Mutating a minibinder against a DUF1934 protein

The surface that this binder covered, on a DUF1934 domain-containing protein from Paenibacillus, combined a hydrophobic patch of strand residues, a loop bearing a phenylalanine, and several acidic side chains. The binder had 70 residues and three helices. Nothing was assayed: all structures and effects on binding were computed.

Target sequence: MATGTTVQLTVESRHDGETYVQQVEGSLYRKEGTVYLRYPETDEAMGRTMTTVKIVPMEVKIIRHGEVESDQMFMVGRKLPGTYRTPFTALSLETDTQRIEADIAENTGKLQLNYDLYVNGELAGNYTIKMNYQEV

Starting binder sequence: MSEERRRRLREAVRRRAEEKGLDPEEYVRRALRYLFFFRSRRTSARILAEFFGMSEEDAEEILREVEEER

Backbone model:
Amino acid sequence: MATGTTVQLTVESRHDGETYVQQVEGSLYRKEGTVYLRYPETDEAMGRTMTTVKIVPMEVKIIRHGEVESDQMFMVGRKLPGTYRTPFTALSLETDTQRIEADIAENTGKLQLNYDLYVNGELAGNYTIKMNYQEV
Amino acid sequence: MSEERRRRLREAVRRRAEEKGLDPEEYVRRALRYLFFFRSRRTSARILAEFFGMSEEDAEEILREVEEER
Repeated sequence: MATGTTVQLTVESRHDGETYVQQVEGSLYRKEGTVYLRYPETDEAMGRTMTTVKIVPMEVKIIRHGEVESDQMFMVGRKLPGTYRTPFTALSLETDTQRIEADIAENTGKLQLNYDLYVNGELAGNYTIKMNYQEV
Repeated sequence: MSEERRRRLREAVRRRAEEKGLDPEEYVRRALRYLFFFRSRRTSARILAEFFGMSEEDAEEILREVEEER
């Protein structure tokens, strides 16, 4: 496994006025114009799960492996399919992305995603994900 | 939730728990934990209702009971 630069990461997820924040040490990789941010989930809901955020111009992908297997892709103006699988259930996701903001520098970075989430074809709500990282 | 509904739910849960090799209470608690990902009781209730074939009202009651036990 390739190692990247160690970063301190803050991940904020907001839905319906409810906010969940996690702070965790993760890794930042760069390869061929793509930025990868990888961290272990600390959210009890995820169990032992590693999350990888893949950032390219105008597209973000969030992939989870472990107790939760998930895949979500974000492109502004696109409603894209995804999945959320646990040992107990498998769900079809769709993300209708309204905004992607990425300010990625060598030692620090910010990412914000705003989107509507559909679960098994029905609207679940509007979500905001904000990630901030800083090299340690 | 009525006694008849509770019994049918327990049977459905027991059956699924046996498929996974878990006791019913542990199965429910673990399954529900992953649904907190959505940060929405209504969404979690809908998913739970679809998964077990129950009403959303019954699913919401189960979620409330589980949250109160924590």

At the start, the binder's second helix laid Y34, F37 and F38 against the target, with F38 on the hydrophobic patch. Binder residues L22, Y27, R30, A31 and F51 gathered around the target's loop residue F88, while binder R39 and R46 formed salt bridges with target D43 and E122, respectively. Each candidate was made by mutating the running best, initially this starting binder.

1. The predicted effect of Y27F and R39F on binding, judged against the running best, was a reduction. Position 27 in helix 2 still touched target F88. Loop residue 39 gave up target Y20 and the salt bridge to D43 for the hydrophobic L91, L117 and V119. The pose shifted and binder F38 lost target L91, suggesting that the neighbouring phenylalanines competed for one patch.

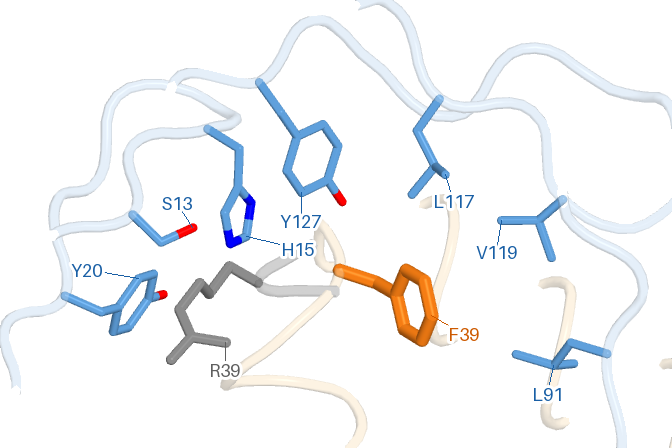
R39F is shown with the old side chain in gray, the new one in orange, and target residues including Y20, L91, L117 and V119 in blue. Only one of the repeated predictions is pictured each time, with dashes for its possible hydrogen bonds; some don't hold up in repeat predictions, and the text doesn't count them.

2. Modelled binding after R30K, F37M, E50Q and F51Y was far worse than that of the running best. Binder R30 and F51 had flanked target F88, F37 had rested against target M46, R64 and Y84, and E50 had sat near the like charge of target E122. The candidate could not be placed reliably, leaving the cause unclear.

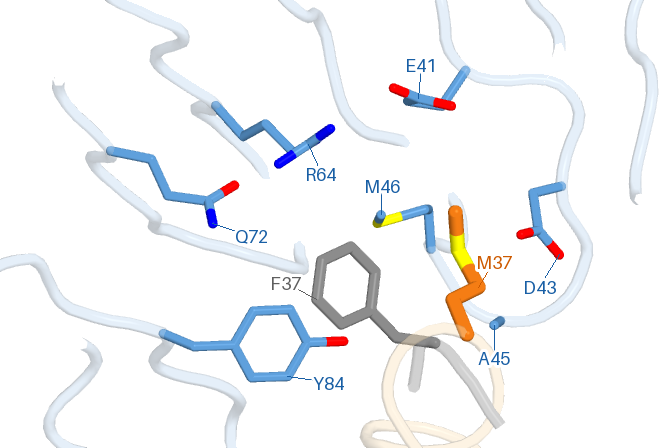
F37M is overlaid on the earlier pose, near target M46, R64 and Y84.

3. Carrying Y27F and R39N, the computed complex appeared far less stable than the running best. No dependable pose emerged. Asparagine is short and neutral, so it could not reproduce the arginine's salt bridge to target D43, although removing the hydroxyl at binder position 27 may also have mattered.

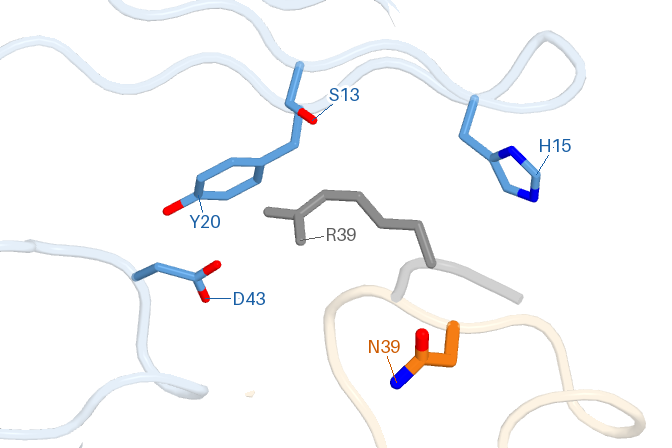
R39N is overlaid on the earlier pose, near target H15, Y20 and D43.

4. The mutant with R33K, F38Y, R39F and R46K looked like a step backward in the prediction. Its placement was uncertain. The mutations added a hydroxyl to a ring that had faced the hydrophobic patch, removed the charge paired with target D43, and shortened the side chains that had met target E44 and E122. Any of these could have contributed.

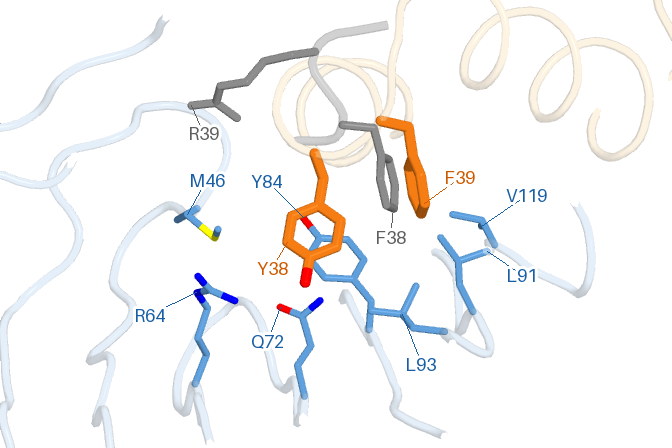
F38Y and R39F are overlaid on the earlier pose, near target Y84, L91, L93 and V119.

5. Together, L22I, A31M, Y34F and F38E caused a large reduction in predicted binding. With no trustworthy pose, only the old contacts offered clues. Glutamate at 38 would be costly to bury against target L91, L93, L117 and V119, and phenylalanine at 34 lacked a hydroxyl to offer target E67. The other mutations reshaped side chains beside target F88.

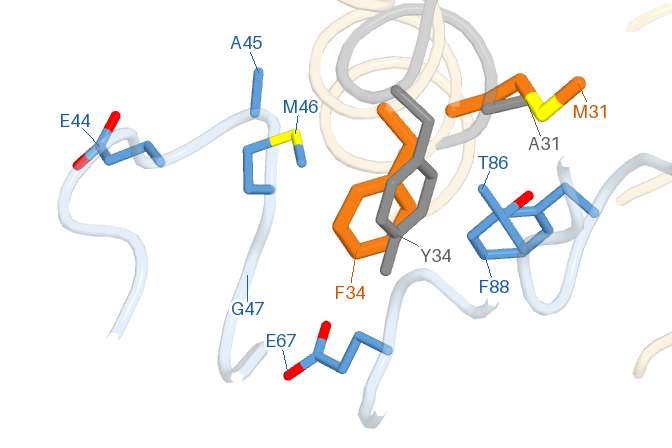
Y34F and A31M are shown with target M46, E67, T86 and F88.

6. Predicted binding after Y34I, A49G, F51T and F52L was better than that of the running best, and all four were carried forward. Binder I34 and T51 only grazed target T89, having lost the broader contacts of their aromatic predecessors, while positions 49 and 52 in helix 3 had no lasting contact before or after. The pose shifted: binder R6 and R10 formed salt bridges with target D43 and E44, and binder R33 hydrogen-bonded to the backbone of target A45. These polar gains may have outweighed the packing lost around target F88.

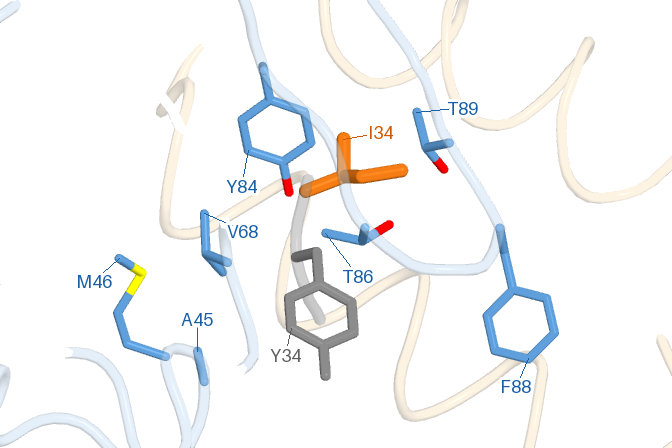
Y34I is shown with target V68, Y84, F88 and T89.

7. With R6I, R33Q, F37W and F38Y, the modelled complex appeared far less stable than the new running best. It had no reliable pose. The mutations removed the positive charges paired with target D43 and E67 and enlarged both rings beside target Y84, so lost attraction and crowding were both plausible.

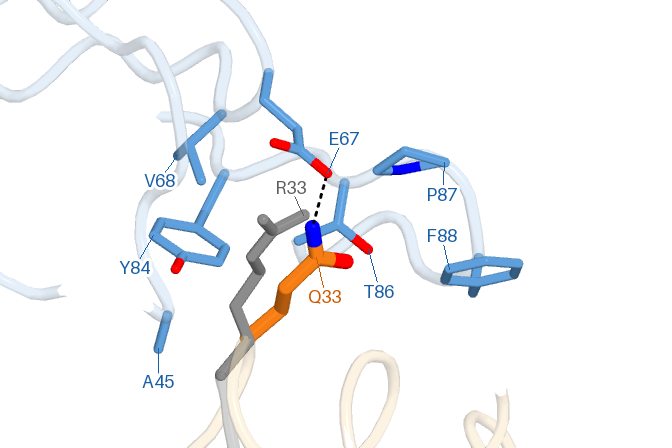
R33Q is shown with target A45, E67 and V68.

8. The candidate with R33G, F36R, S40N and M54I looked like a large step backward in the model. Glycine at 33 lost the bonds to target A45 and E67 and may have loosened helix 2. Binder R36 gained a salt bridge to target D43 and N40 gained hydrogen bonds to target H15 and A124, while position 54 stayed off the interface. However, binder R6 and R10 lost their salt bridges, and the new bonds apparently did not compensate.

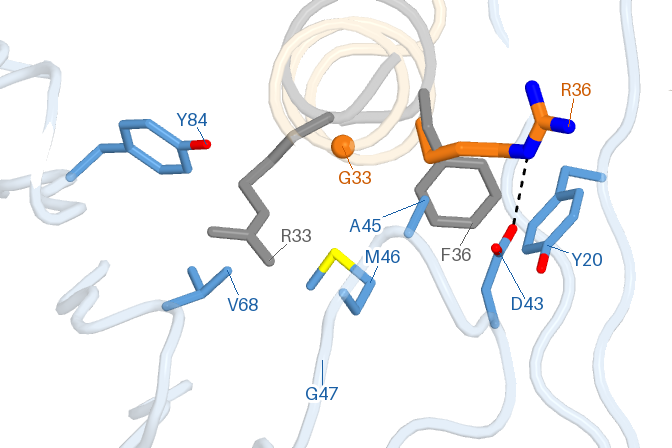
F36R and R33G are shown with target Y20, D43, A45 and M46.

9. The computed effect of R33L and E50L on binding was a large reduction. The new contacts could not be established. Binder E50 in helix 3 had only brushed target N120, whereas R33 had bonded to target A45 and E67 in ways leucine cannot. That made position 33 the likelier cause, though it was not tested alone.

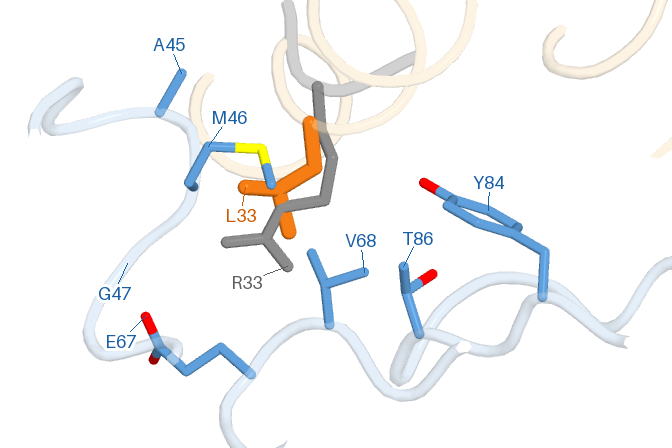
R33L is shown with target A45, E67 and V68.

10. Binding after R6P, F36K, F37N and R39L was predicted to be worse than that of the running best. In a shifted pose, binder N37 hydrogen-bonded to target H15 and D43, but K36 and L39 made only glancing contacts and P6 made no steady one. Losing the aromatic rings over target M46, along with the salt bridges from helix 1, probably cost more than was gained.

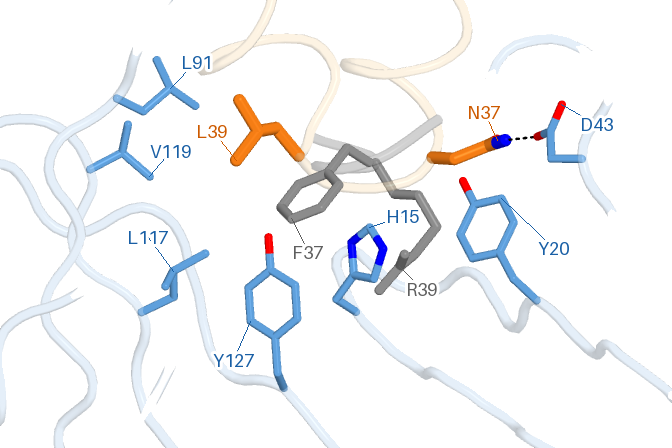
F37N and R39L are shown with target H15, D43, L91 and V119.

11. Carrying R6P and I34M, the predicted complex appeared less stable than the running best. Methionine at 34 merely skimmed target T89, as isoleucine had. Proline removed the salt bridge to target D43 and, lacking a backbone amide hydrogen, may have disturbed helix 1. Binder R10 also lost target E44, although binder R70 picked up target D43.

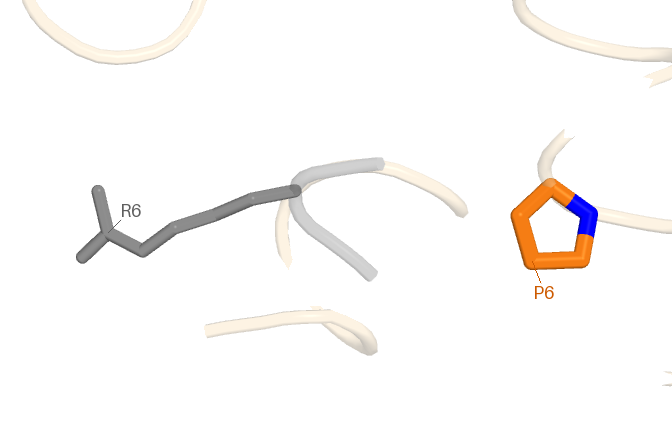
R6P is shown with the old binder laid onto the new pose and no target residue near enough to draw.

12. In the prediction, the R6P, R33G, F36R and S40N mutant looked like a major setback. As in candidate 8, binder R36 paired with target D43 and N40 bonded to target H15, while the salt bridges from binder positions 6, 10 and 33 disappeared. The pose also shifted, and binder R46 lost its hydrogen bond to the backbone of target V119. Again, the new polar contacts seemed a poor trade.

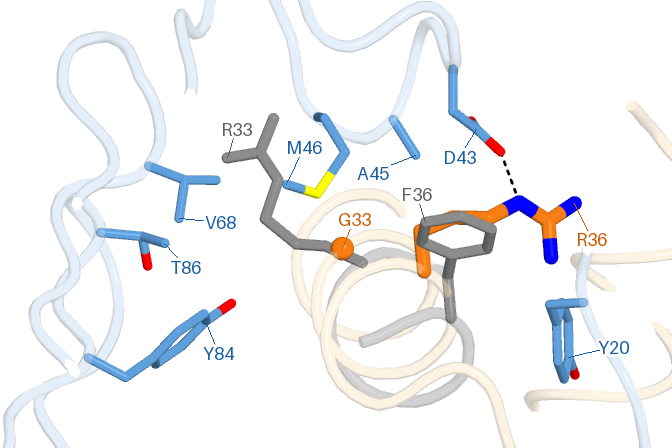
F36R and R33G are shown with target D43, A45, M46 and Y84.

13. The effect of K20F and I34Y on predicted binding was a large improvement, and both were carried forward. Position 20 in helix 1, previously without a steady contact, now set a ring against target F88. The restored Y34 touched target M46, V68, T86, P87 and F88, hydrogen-bonded to E67 and made a backbone hydrogen bond with Y84. As the pose shifted, binder R6 and R10 lost their salt bridges, but R16, L22 and Y27 engaged target F88. Enclosing that ring probably helped, though the contributions of the two mutations could not be separated.

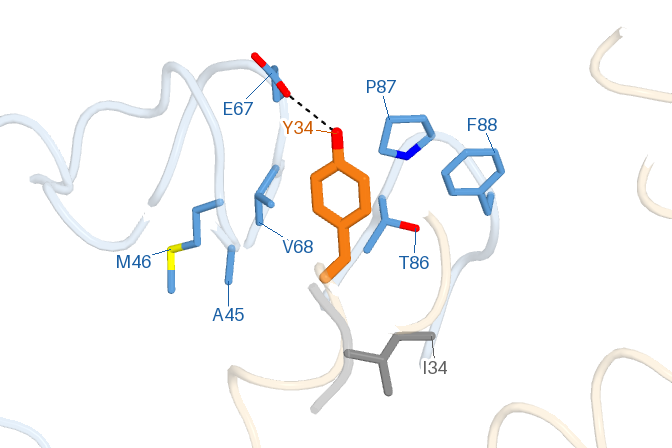
I34Y is shown with target M46, E67, V68, P87 and F88.

14. Computed binding after R16L and E50D was far worse than that of the new running best. No convincing pose was found. Leucine could not keep the hydrogen bond from binder R16 to the backbone of target F88, and the shorter aspartate might have fallen short of target N120 while keeping a negative charge near E122.

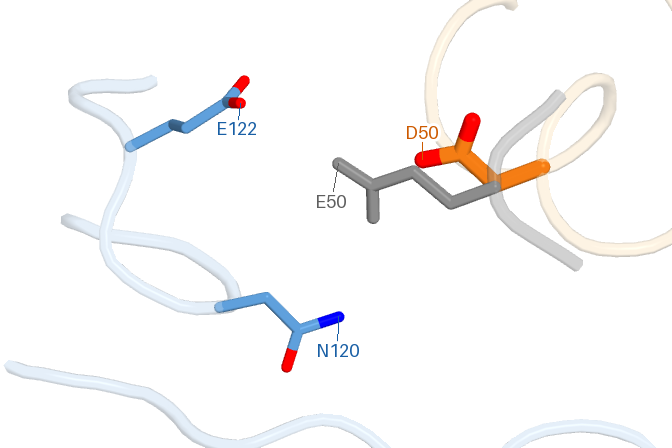
E50D is shown with target N120 and E122.

15. Bearing E4R and V28L, the modelled complex appeared about as stable as the running best, which was retained. Neither position 4 in helix 1 nor position 28 in helix 2 held a steady target contact before or after, consistent with the lack of effect.

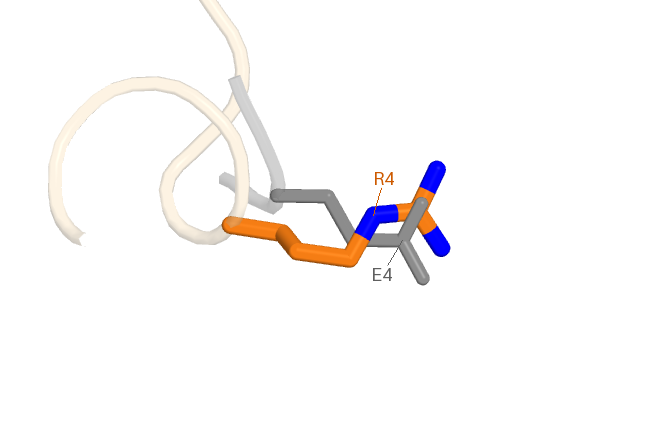
E4R is shown with no target residue near enough to draw.

16. The R16K, F20Y, A31L and R33G mutant looked like a wash in the model and was not kept. The binder's new Y20 and L31 both maintained contact with target F88. Binder K16 lost the backbone hydrogen bond there, G33 scarcely reached target A45, and R39 lost its salt bridge to target D43. Those contacts therefore seemed dispensable in this combination.

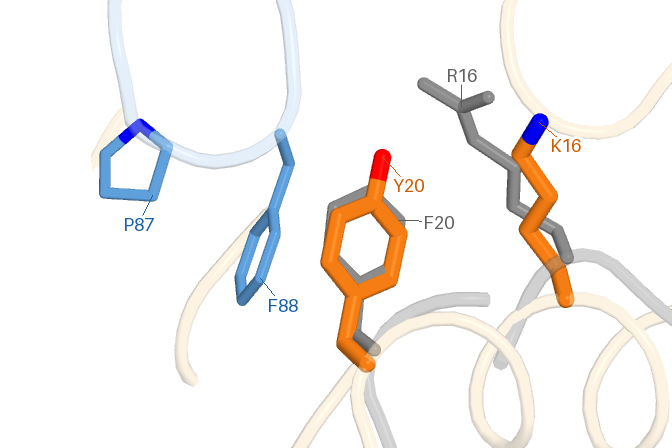
F20Y and R16K are shown with target P87 and F88.

17. Judged against the running best, R30I and F37P reduced predicted binding. Binder I30 still leaned on target F88, but proline at 37 kept only target M46, losing R64 and Y84. Binder R39 also lost its salt bridge. The missing aromatic ring and proline's strain on helix 2 were plausible causes.

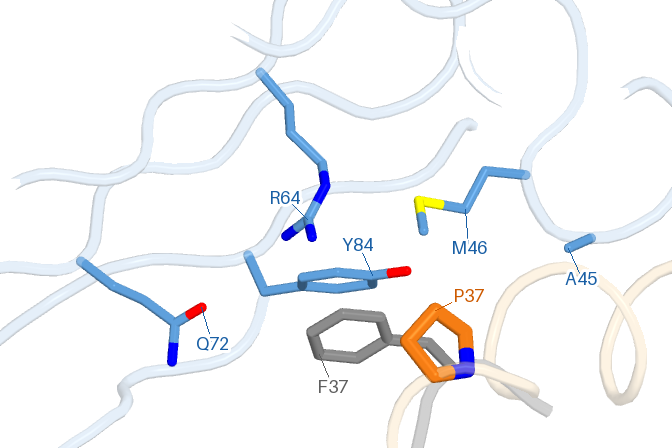
F37P is shown with target M46, R64 and Y84.

18. After R30N, R39I, R46K and E50M, binding was expected to be far worse than that of the running best. Binder N30 still met target F88, but I39 traded target D43 for faint contact with the hydrophobic patch. Binder K46 kept the salt bridge to target E122 without the hydrogen bond to V119, and M50 let go of target N120. Binder F37 and F38 also lost contacts, suggesting that the disruption spread to the central rings.

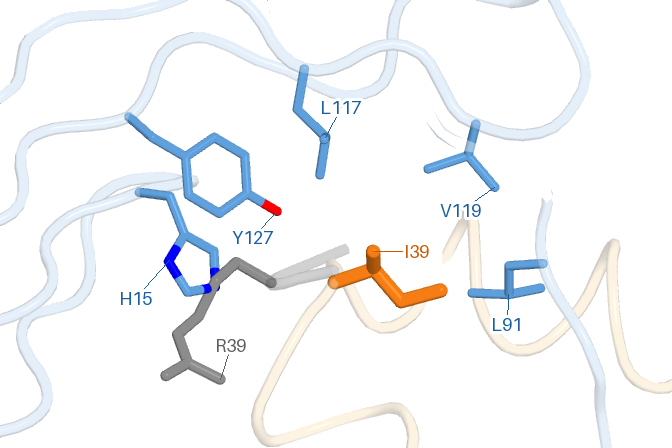
R39I is shown near target H15, L91, L117 and V119, with the old binder laid onto the new pose.

19. Carrying F20I and A31M, the computed complex appeared far less stable than the running best. Both new side chains still touched target F88, yet binder R16 lost its hydrogen bond there, Y34 lost target M46, and F37 lost target R64. Because candidate 16 had tolerated similar losses at positions 16 and 34, the contacts did not fully explain the drop. A poorer fit around target F88 was one possibility.

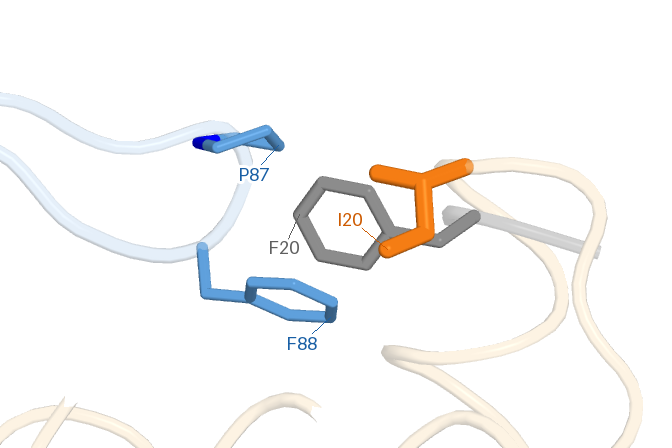
F20I is shown with target P87 and F88.

The best design overall was candidate 13, which had a confidently modelled interface and was predicted to bind far better than the start. It carried K20F, A49G, F51T and F52L, with position 34 returned to tyrosine.

Final binder sequence: MSEERRRRLREAVRRRAEEFGLDPEEYVRRALRYLFFFRSRRTSARILGETLGMSEEDAEEILREVEEER

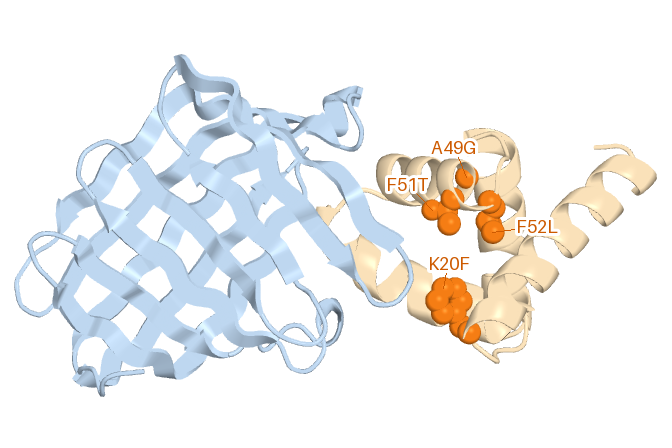
The final complex is shown with the target in pale blue, the binder in pale orange, and side chains that differ from the start as orange spheres.

Against this target, the predictions favored an aromatic face on binder helix 2: tyrosine at 34 to contact the target loop and bond to E67, phenylalanine at 37 against target M46, R64 and Y84, and phenylalanine at 38 on the hydrophobic strands, supported by binder I47. They also favored surrounding target F88 with binder L22, Y27, R30, an aromatic ring at 20, and alanine at 31, where leucine was tolerated too. At the edges, the best design kept arginine at 39 near target D43, arginine at 46 for target V119 and E122, and glutamate at 50 for target N120.

Every candidate that replaced binder F37, F38 or R39 was predicted to bind worse, as were those that put proline in a helix or methionine at 31. Those mutations always came with others, so they were changes to avoid rather than proven causes. Broadly, the predictions favored close aromatic packing bordered by polar contacts, and a new salt bridge or hydrogen bond did not by itself ensure a gain.